User: The target is an L,D-TPase catalytic domain-containing protein from Betaproteobacteria.

Target sequence: MQPAPLGVTRQLLVVVAPSWGSPAGQLQRYERAGKEASWHACSAMVAVSLGRAGLAWGRGLHPLVGSGGPEKREGDGCAPAGIFAITSLFGYAPADSTFARSAKLPYQSATLDLKAIDDPASVHYNRIVDVSAVASPDWVSCEDMLRDDGRYAVGAVVGHNAEPPAAGAGSCIFLHVWERAGVPTAGCTAMALADMTAIAGWLDASAMPLLVQLPKAEYESLCAVWDLPACAA

Starting nanobody, numbered sequentially like the target: QGQLVESGGGLVQPGGSLRLSCADAGSLFSTSIMAWYRQAPGKERELVARINSKGSTKYADFVKGRFTISRDNAKSTLYLQMNSLKPEDTAMYYCARLEIVEFFIEKYWGQGTRVTVSA

Expert: All structures and binding effects here are computed, not measured.

User: What does N52Y+K58Y+I100Y do?

Expert: It is expected to hurt greatly. In the starting binder, CDR2 residue Asn52 rests against target Leu112 and Lys58 forms a salt bridge with target Asp144, while CDR3's Ile100 meets target Tyr92 and Pro94. Three tyrosines may be too bulky, but the mutant cannot be placed reliably, so the cause is uncertain.

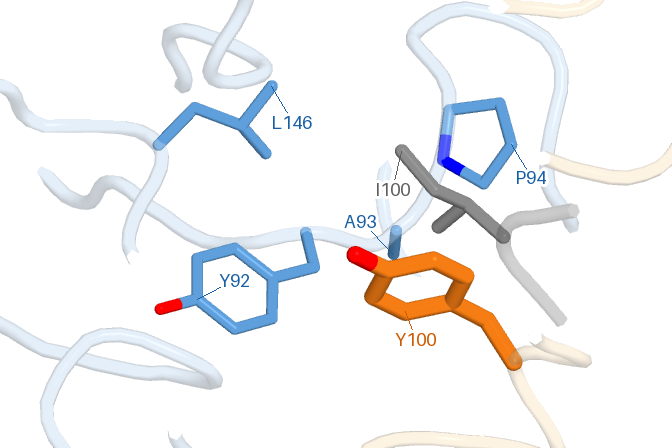
I100Y near target Tyr92 and Pro94, with the old side chain gray, the new one orange and target residues blue. Only one of the repeated predictions is pictured each time, with dashes for its possible hydrogen bonds; the discussion ignores those that don't recur across predictions.

User: And R50T+K58Q+F104T?

Expert: This is expected to help, and becomes the running best. In CDR2, Gln58 trades the salt bridge for hydrogen bonds to target Lys115 and Asp144. Binder Thr50 still touches target Leu112 but loses arginine's hydrogen bonds to the target backbone, and CDR3's Thr104 gives up target Leu193. No single replacement can take the credit.

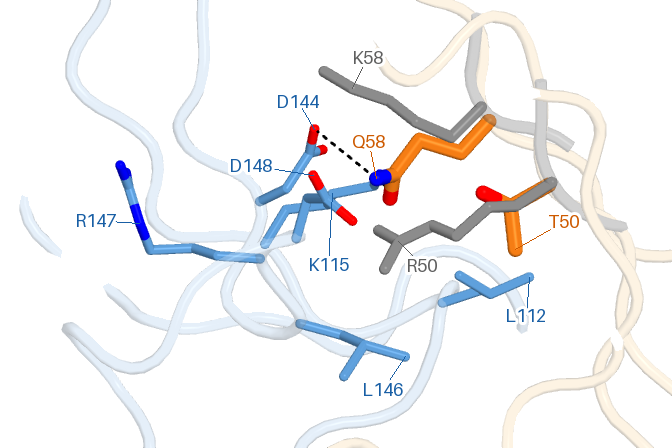
K58Q and R50T with target Leu112, Lys115, Asp144 and Leu146.

User: What about T50R+Q58K+E99D?

Expert: It is expected to hurt badly. Two replacements restore starting CDR2 residues, and the third shortens CDR3's Glu99, which has no stable contact with the target. No dependable complex emerges, and the contacts do not explain why.

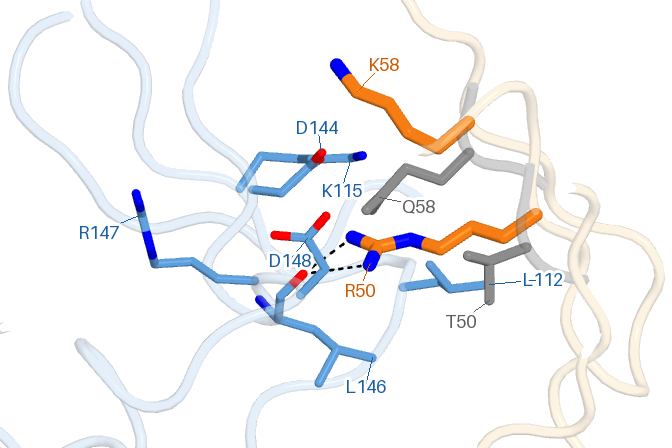
Q58K and T50R near target Lys115, Asp144 and Asp148.

User: How does I33L+S56A+I100V fare?

Expert: Though conservative, these replacements are expected to hurt severely. CDR1's Ile33 only grazes target Leu146, CDR2's Ser56 hydrogen-bonds to target Asp113, and binder Ile100 leans on target Tyr92. Losing the hydroxyl or trimming the hydrophobic contact could matter, but the mutant's placement is uncertain.

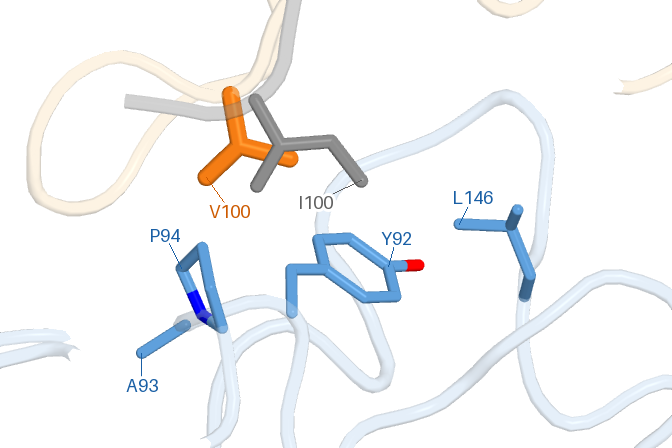
I100V overlaid on the running best's pose, beside target Tyr92 and Pro94.

User: F103M+I105F+K107N?

Expert: This CDR3 mutant is expected to hurt greatly and has no trustworthy bound structure. In the running best, Phe103 nestles among target Phe99, Ala153, Val154 and Thr197, binder Ile105 contacts target Tyr92, and binder Lys107 pairs with target Asp148. Hydrophobic shape and charge change together, so their effects cannot be separated.

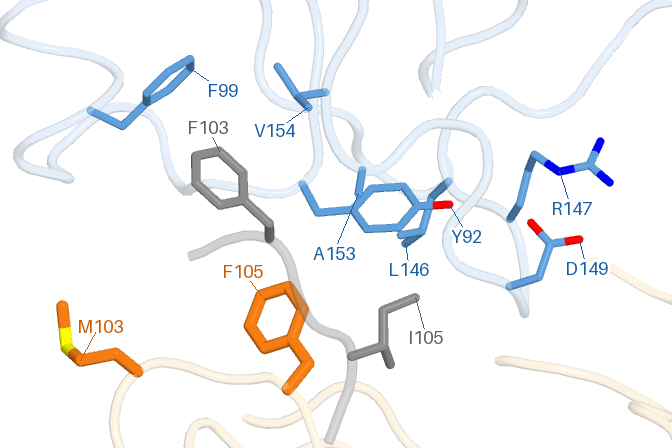
F103M and I105F overlaid on the running best's pose, near target Tyr92, Phe99 and Val154.

User: What happens with Q58L?

Expert: That alone is expected to hurt badly, leaving no reliable binding arrangement. Leucine is close to glutamine in size but cannot make its hydrogen bonds to target Lys115 and Asp144. This charged patch probably needs a polar partner.

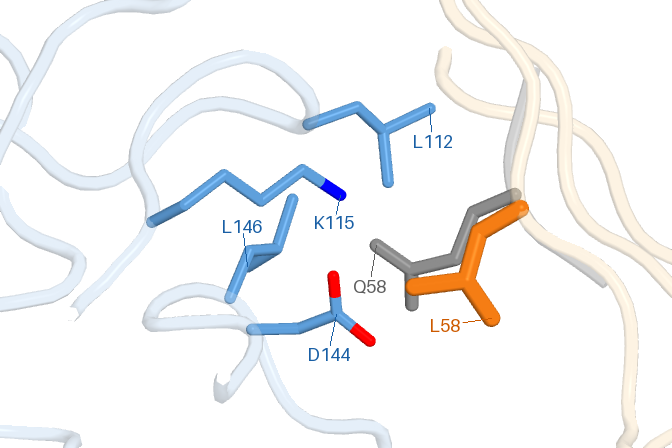
Q58L beside target Lys115 and Asp144.

User: And T50R by itself?

Expert: It is expected to help and is carried forward. Where threonine reaches only target Leu112, arginine also lies against Leu146, hydrogen-bonds to the backbone of Leu146 and Arg147, and forms a salt bridge with Asp148. Binder Phe103 also gains target Leu193. The earlier gain from R50T+K58Q+F104T therefore probably comes despite losing arginine.

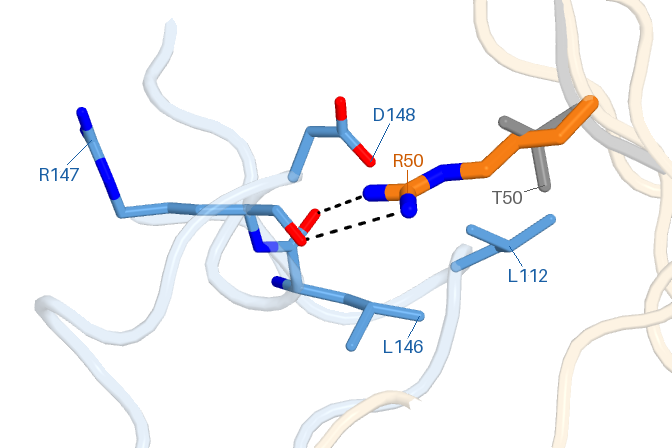
T50R with target Leu112, Leu146, Arg147 and Asp148.

User: What does E106I change?

Expert: It is expected to make little difference, so the running best keeps Glu106. Neither side chain at this CDR3 position engages the target steadily, which may be why the charge is dispensable.

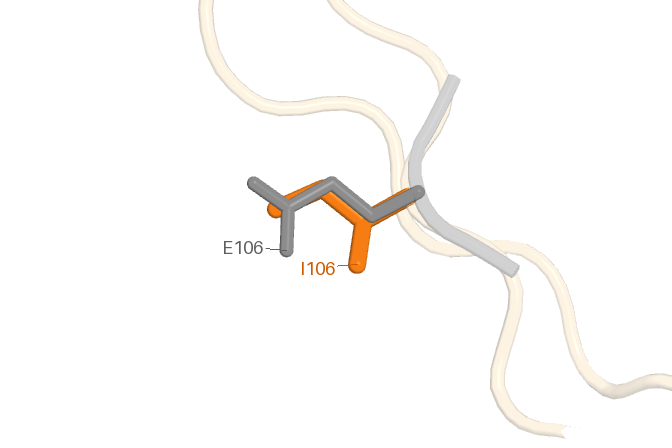
E106I, with no target residue close enough to draw.

User: How about R50Q+F103W+K107Y?

Expert: The combination is expected to hurt severely. It removes both positive charges that pair with target Asp148 and puts a larger ring into the hydrophobic site around target Phe99. Either could be responsible, as there is no credible complex to inspect.

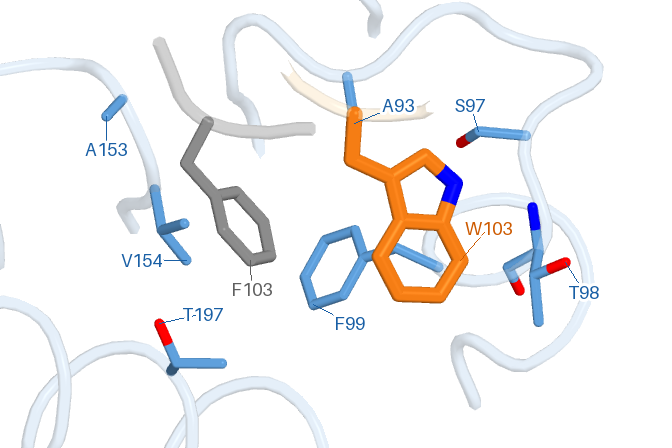
F103W overlaid on the running best's pose, among target Phe99, Ala153, Val154 and Thr197.

User: And R50K?

Expert: Lysine is expected to hurt. It keeps the salt bridge to target Asp148 and the bond to Arg147's backbone, but loses target Leu112 and Leu146. Binder Gln58 also loses its hydrogen bond to target Asp144, and binder Ile105 its contact with target Leu146. Charge alone seems insufficient: arginine's broad, flat end offers more hydrogen-bond donors and packing surface.

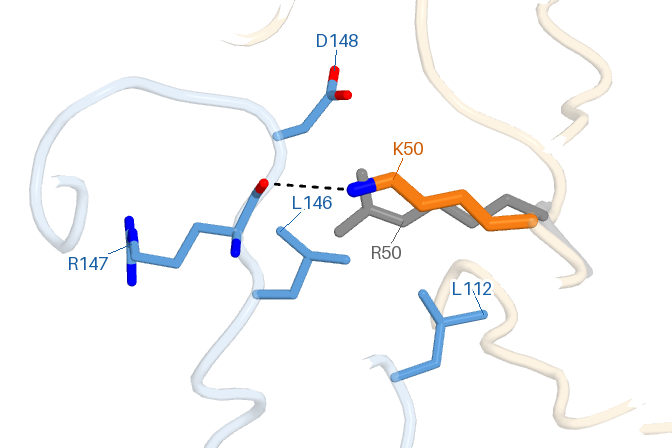
R50K near target Leu146, Arg147 and Asp148.

User: What of R50D+N52L+K54R?

Expert: These CDR2 replacements are expected to hurt greatly, and the binder's position becomes uncertain. Binder Asp50 would bring a negative charge near target Asp148, so repulsion is plausible. The effects of replacing Asn52, beside target Leu112, and Lys54, which has no lasting target contact, are not isolated.

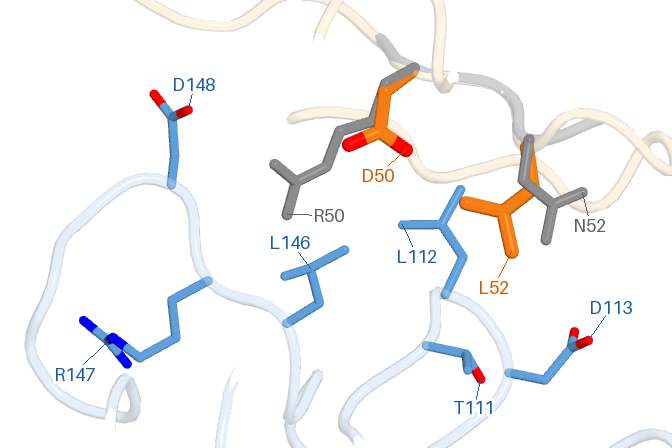
R50D and N52L overlaid on the running best's pose, near target Leu112 and Asp148.

User: T104F?

Expert: The expected effect is neutral, and binder Thr104 stays. Phenylalanine recovers the contact with target Leu193, apparently for little benefit. Together with T50R, this points indirectly to K58Q as the useful part of R50T+K58Q+F104T.

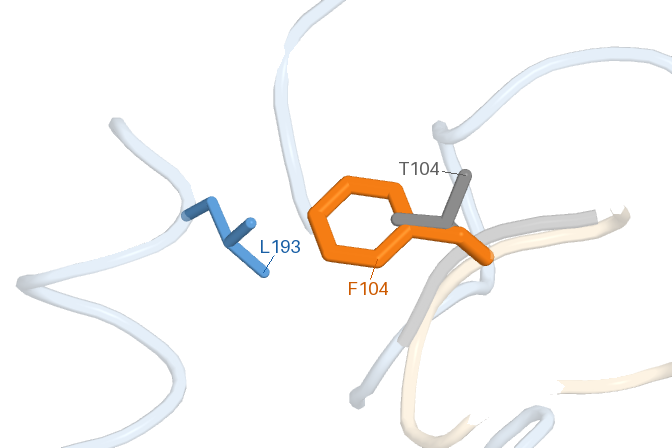
T104F beside target Leu193.

User: How does S56W do?

Expert: It is expected to hurt. Tryptophan spreads across target Asp113, Val131 and Ser132, but serine's hydrogen bond to Asp113 disappears. The added surface does not seem to make up for it.

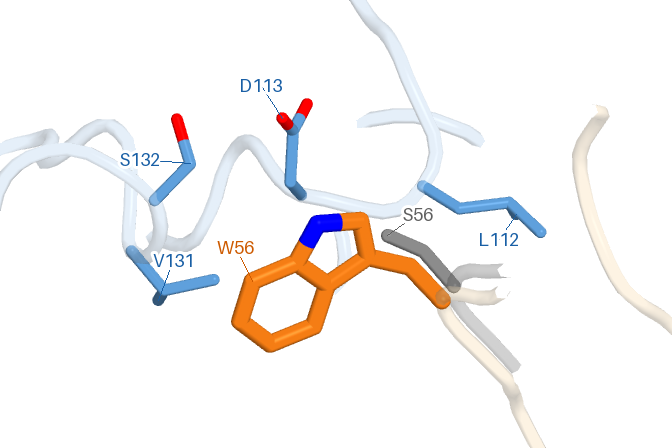
S56W with target Asp113, Val131 and Ser132.

User: What about N52T+Q58K+E99D?

Expert: This mutant is expected to hurt badly and yields no convincing complex. It alters the binder residues facing target Leu112 and Asp144. Q58K+E99D also appears in an earlier poor mutant, which casts suspicion on the pair, though neither is tested alone.

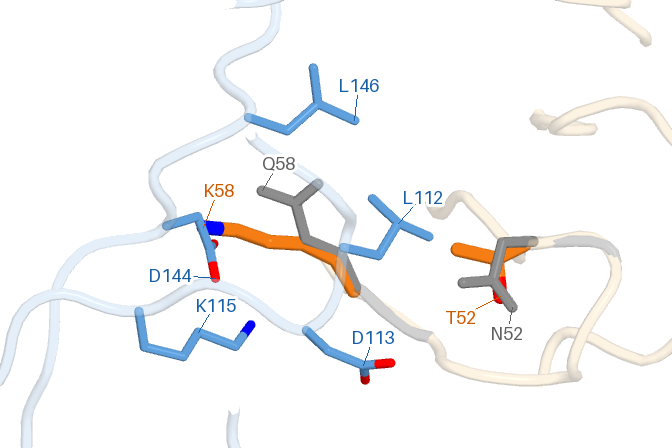
Q58K and N52T overlaid on the running best's pose, near target Leu112 and Asp144.

User: And S56G?

Expert: Glycine is expected to hurt. It merely brushes target Leu112 and Asp113, without the hydrogen bond. Since both a larger and a smaller residue fare worse, serine's hydroxyl is probably what matters.

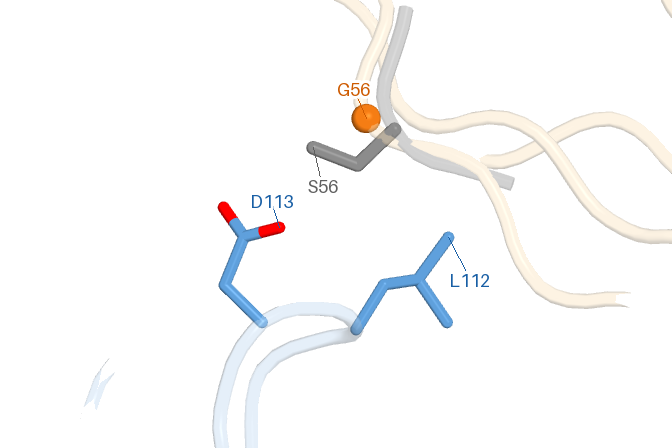
S56G beside target Leu112 and Asp113.

User: What does K107L do?

Expert: It is expected to hurt a great deal. Leucine loses the salt bridge to target Asp148 and finds no steady partner. Binder Gln58 and Ile105 also lose packing against target Asp144 and Leu146, respectively, suggesting that the charge pair steadies the wider interface.

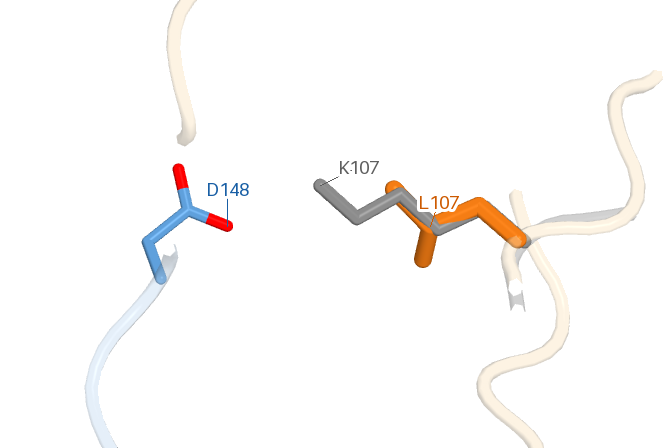
K107L near target Asp148.

User: And N52S+Q58N?

Expert: The pair is expected to help, and becomes the running best. Both CDR2 side chains shorten, yet Ser52 still touches target Leu112 and Asn58 still hydrogen-bonds to target Asp144. Binder Lys107 gains a bond to target Asp148's backbone, while binder Arg50 loses its packing against target Leu146. Shorter residues may let the binder settle better, but neither replacement is isolated.

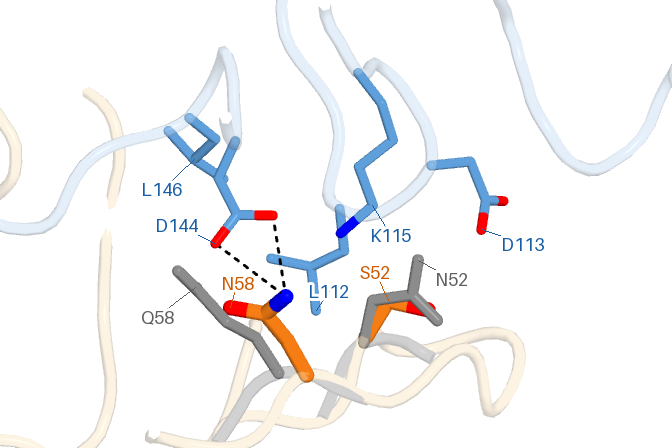
Q58N and N52S with target Leu112 and Asp144.

User: Which design comes out best overall?

Expert: The one differing from the start by N52S+K58N+F104T. It is predicted to bind far better than the start, with a confidently modelled interface.

Its sequence: QGQLVESGGGLVQPGGSLRLSCADAGSLFSTSIMAWYRQAPGKERELVARISSKGSTNYADFVKGRFTISRDNAKSTLYLQMNSLKPEDTAMYYCARLEIVEFTIEKYWGQGTRVTVSA

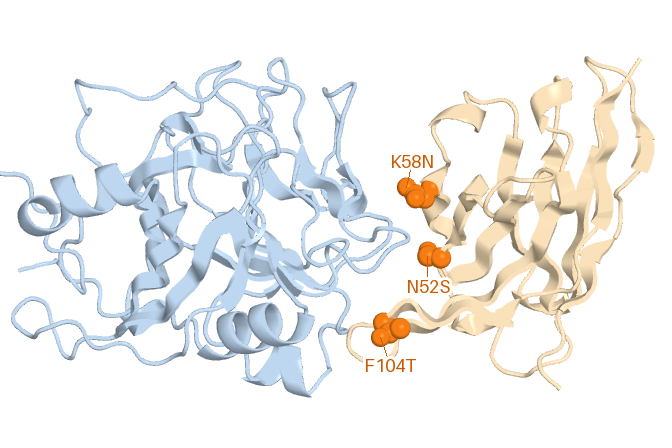
The whole final complex, with the target pale blue, the binder pale orange and side chains that differ from the start as orange spheres.

User: What does this target want from a binder?

Expert: The predictions favor surrounding the target loop from Leu146 to Asp148. Binder Lys107 supplies a salt bridge, Arg50 bonds to the loop's backbone, and framework Tyr37 and Leu47 sit against target Asp148. In CDR2 they favor small polar residues: Ser52 by target Leu112, Ser56 for target Asp113 and Asn58 for target Asp144. CDR3 provides the hydrophobic contacts, with Ile100 and Ile105 on target Tyr92 and Phe103 around target Phe99 and Val154, although these three are only varied in combinations.

Binder positions 104 and 106 tolerate the replacements tried. The predictions argue against removing the charge at 107, substituting even lysine for Arg50, dropping the hydroxyl at 56 or putting hydrophobic leucine at 58.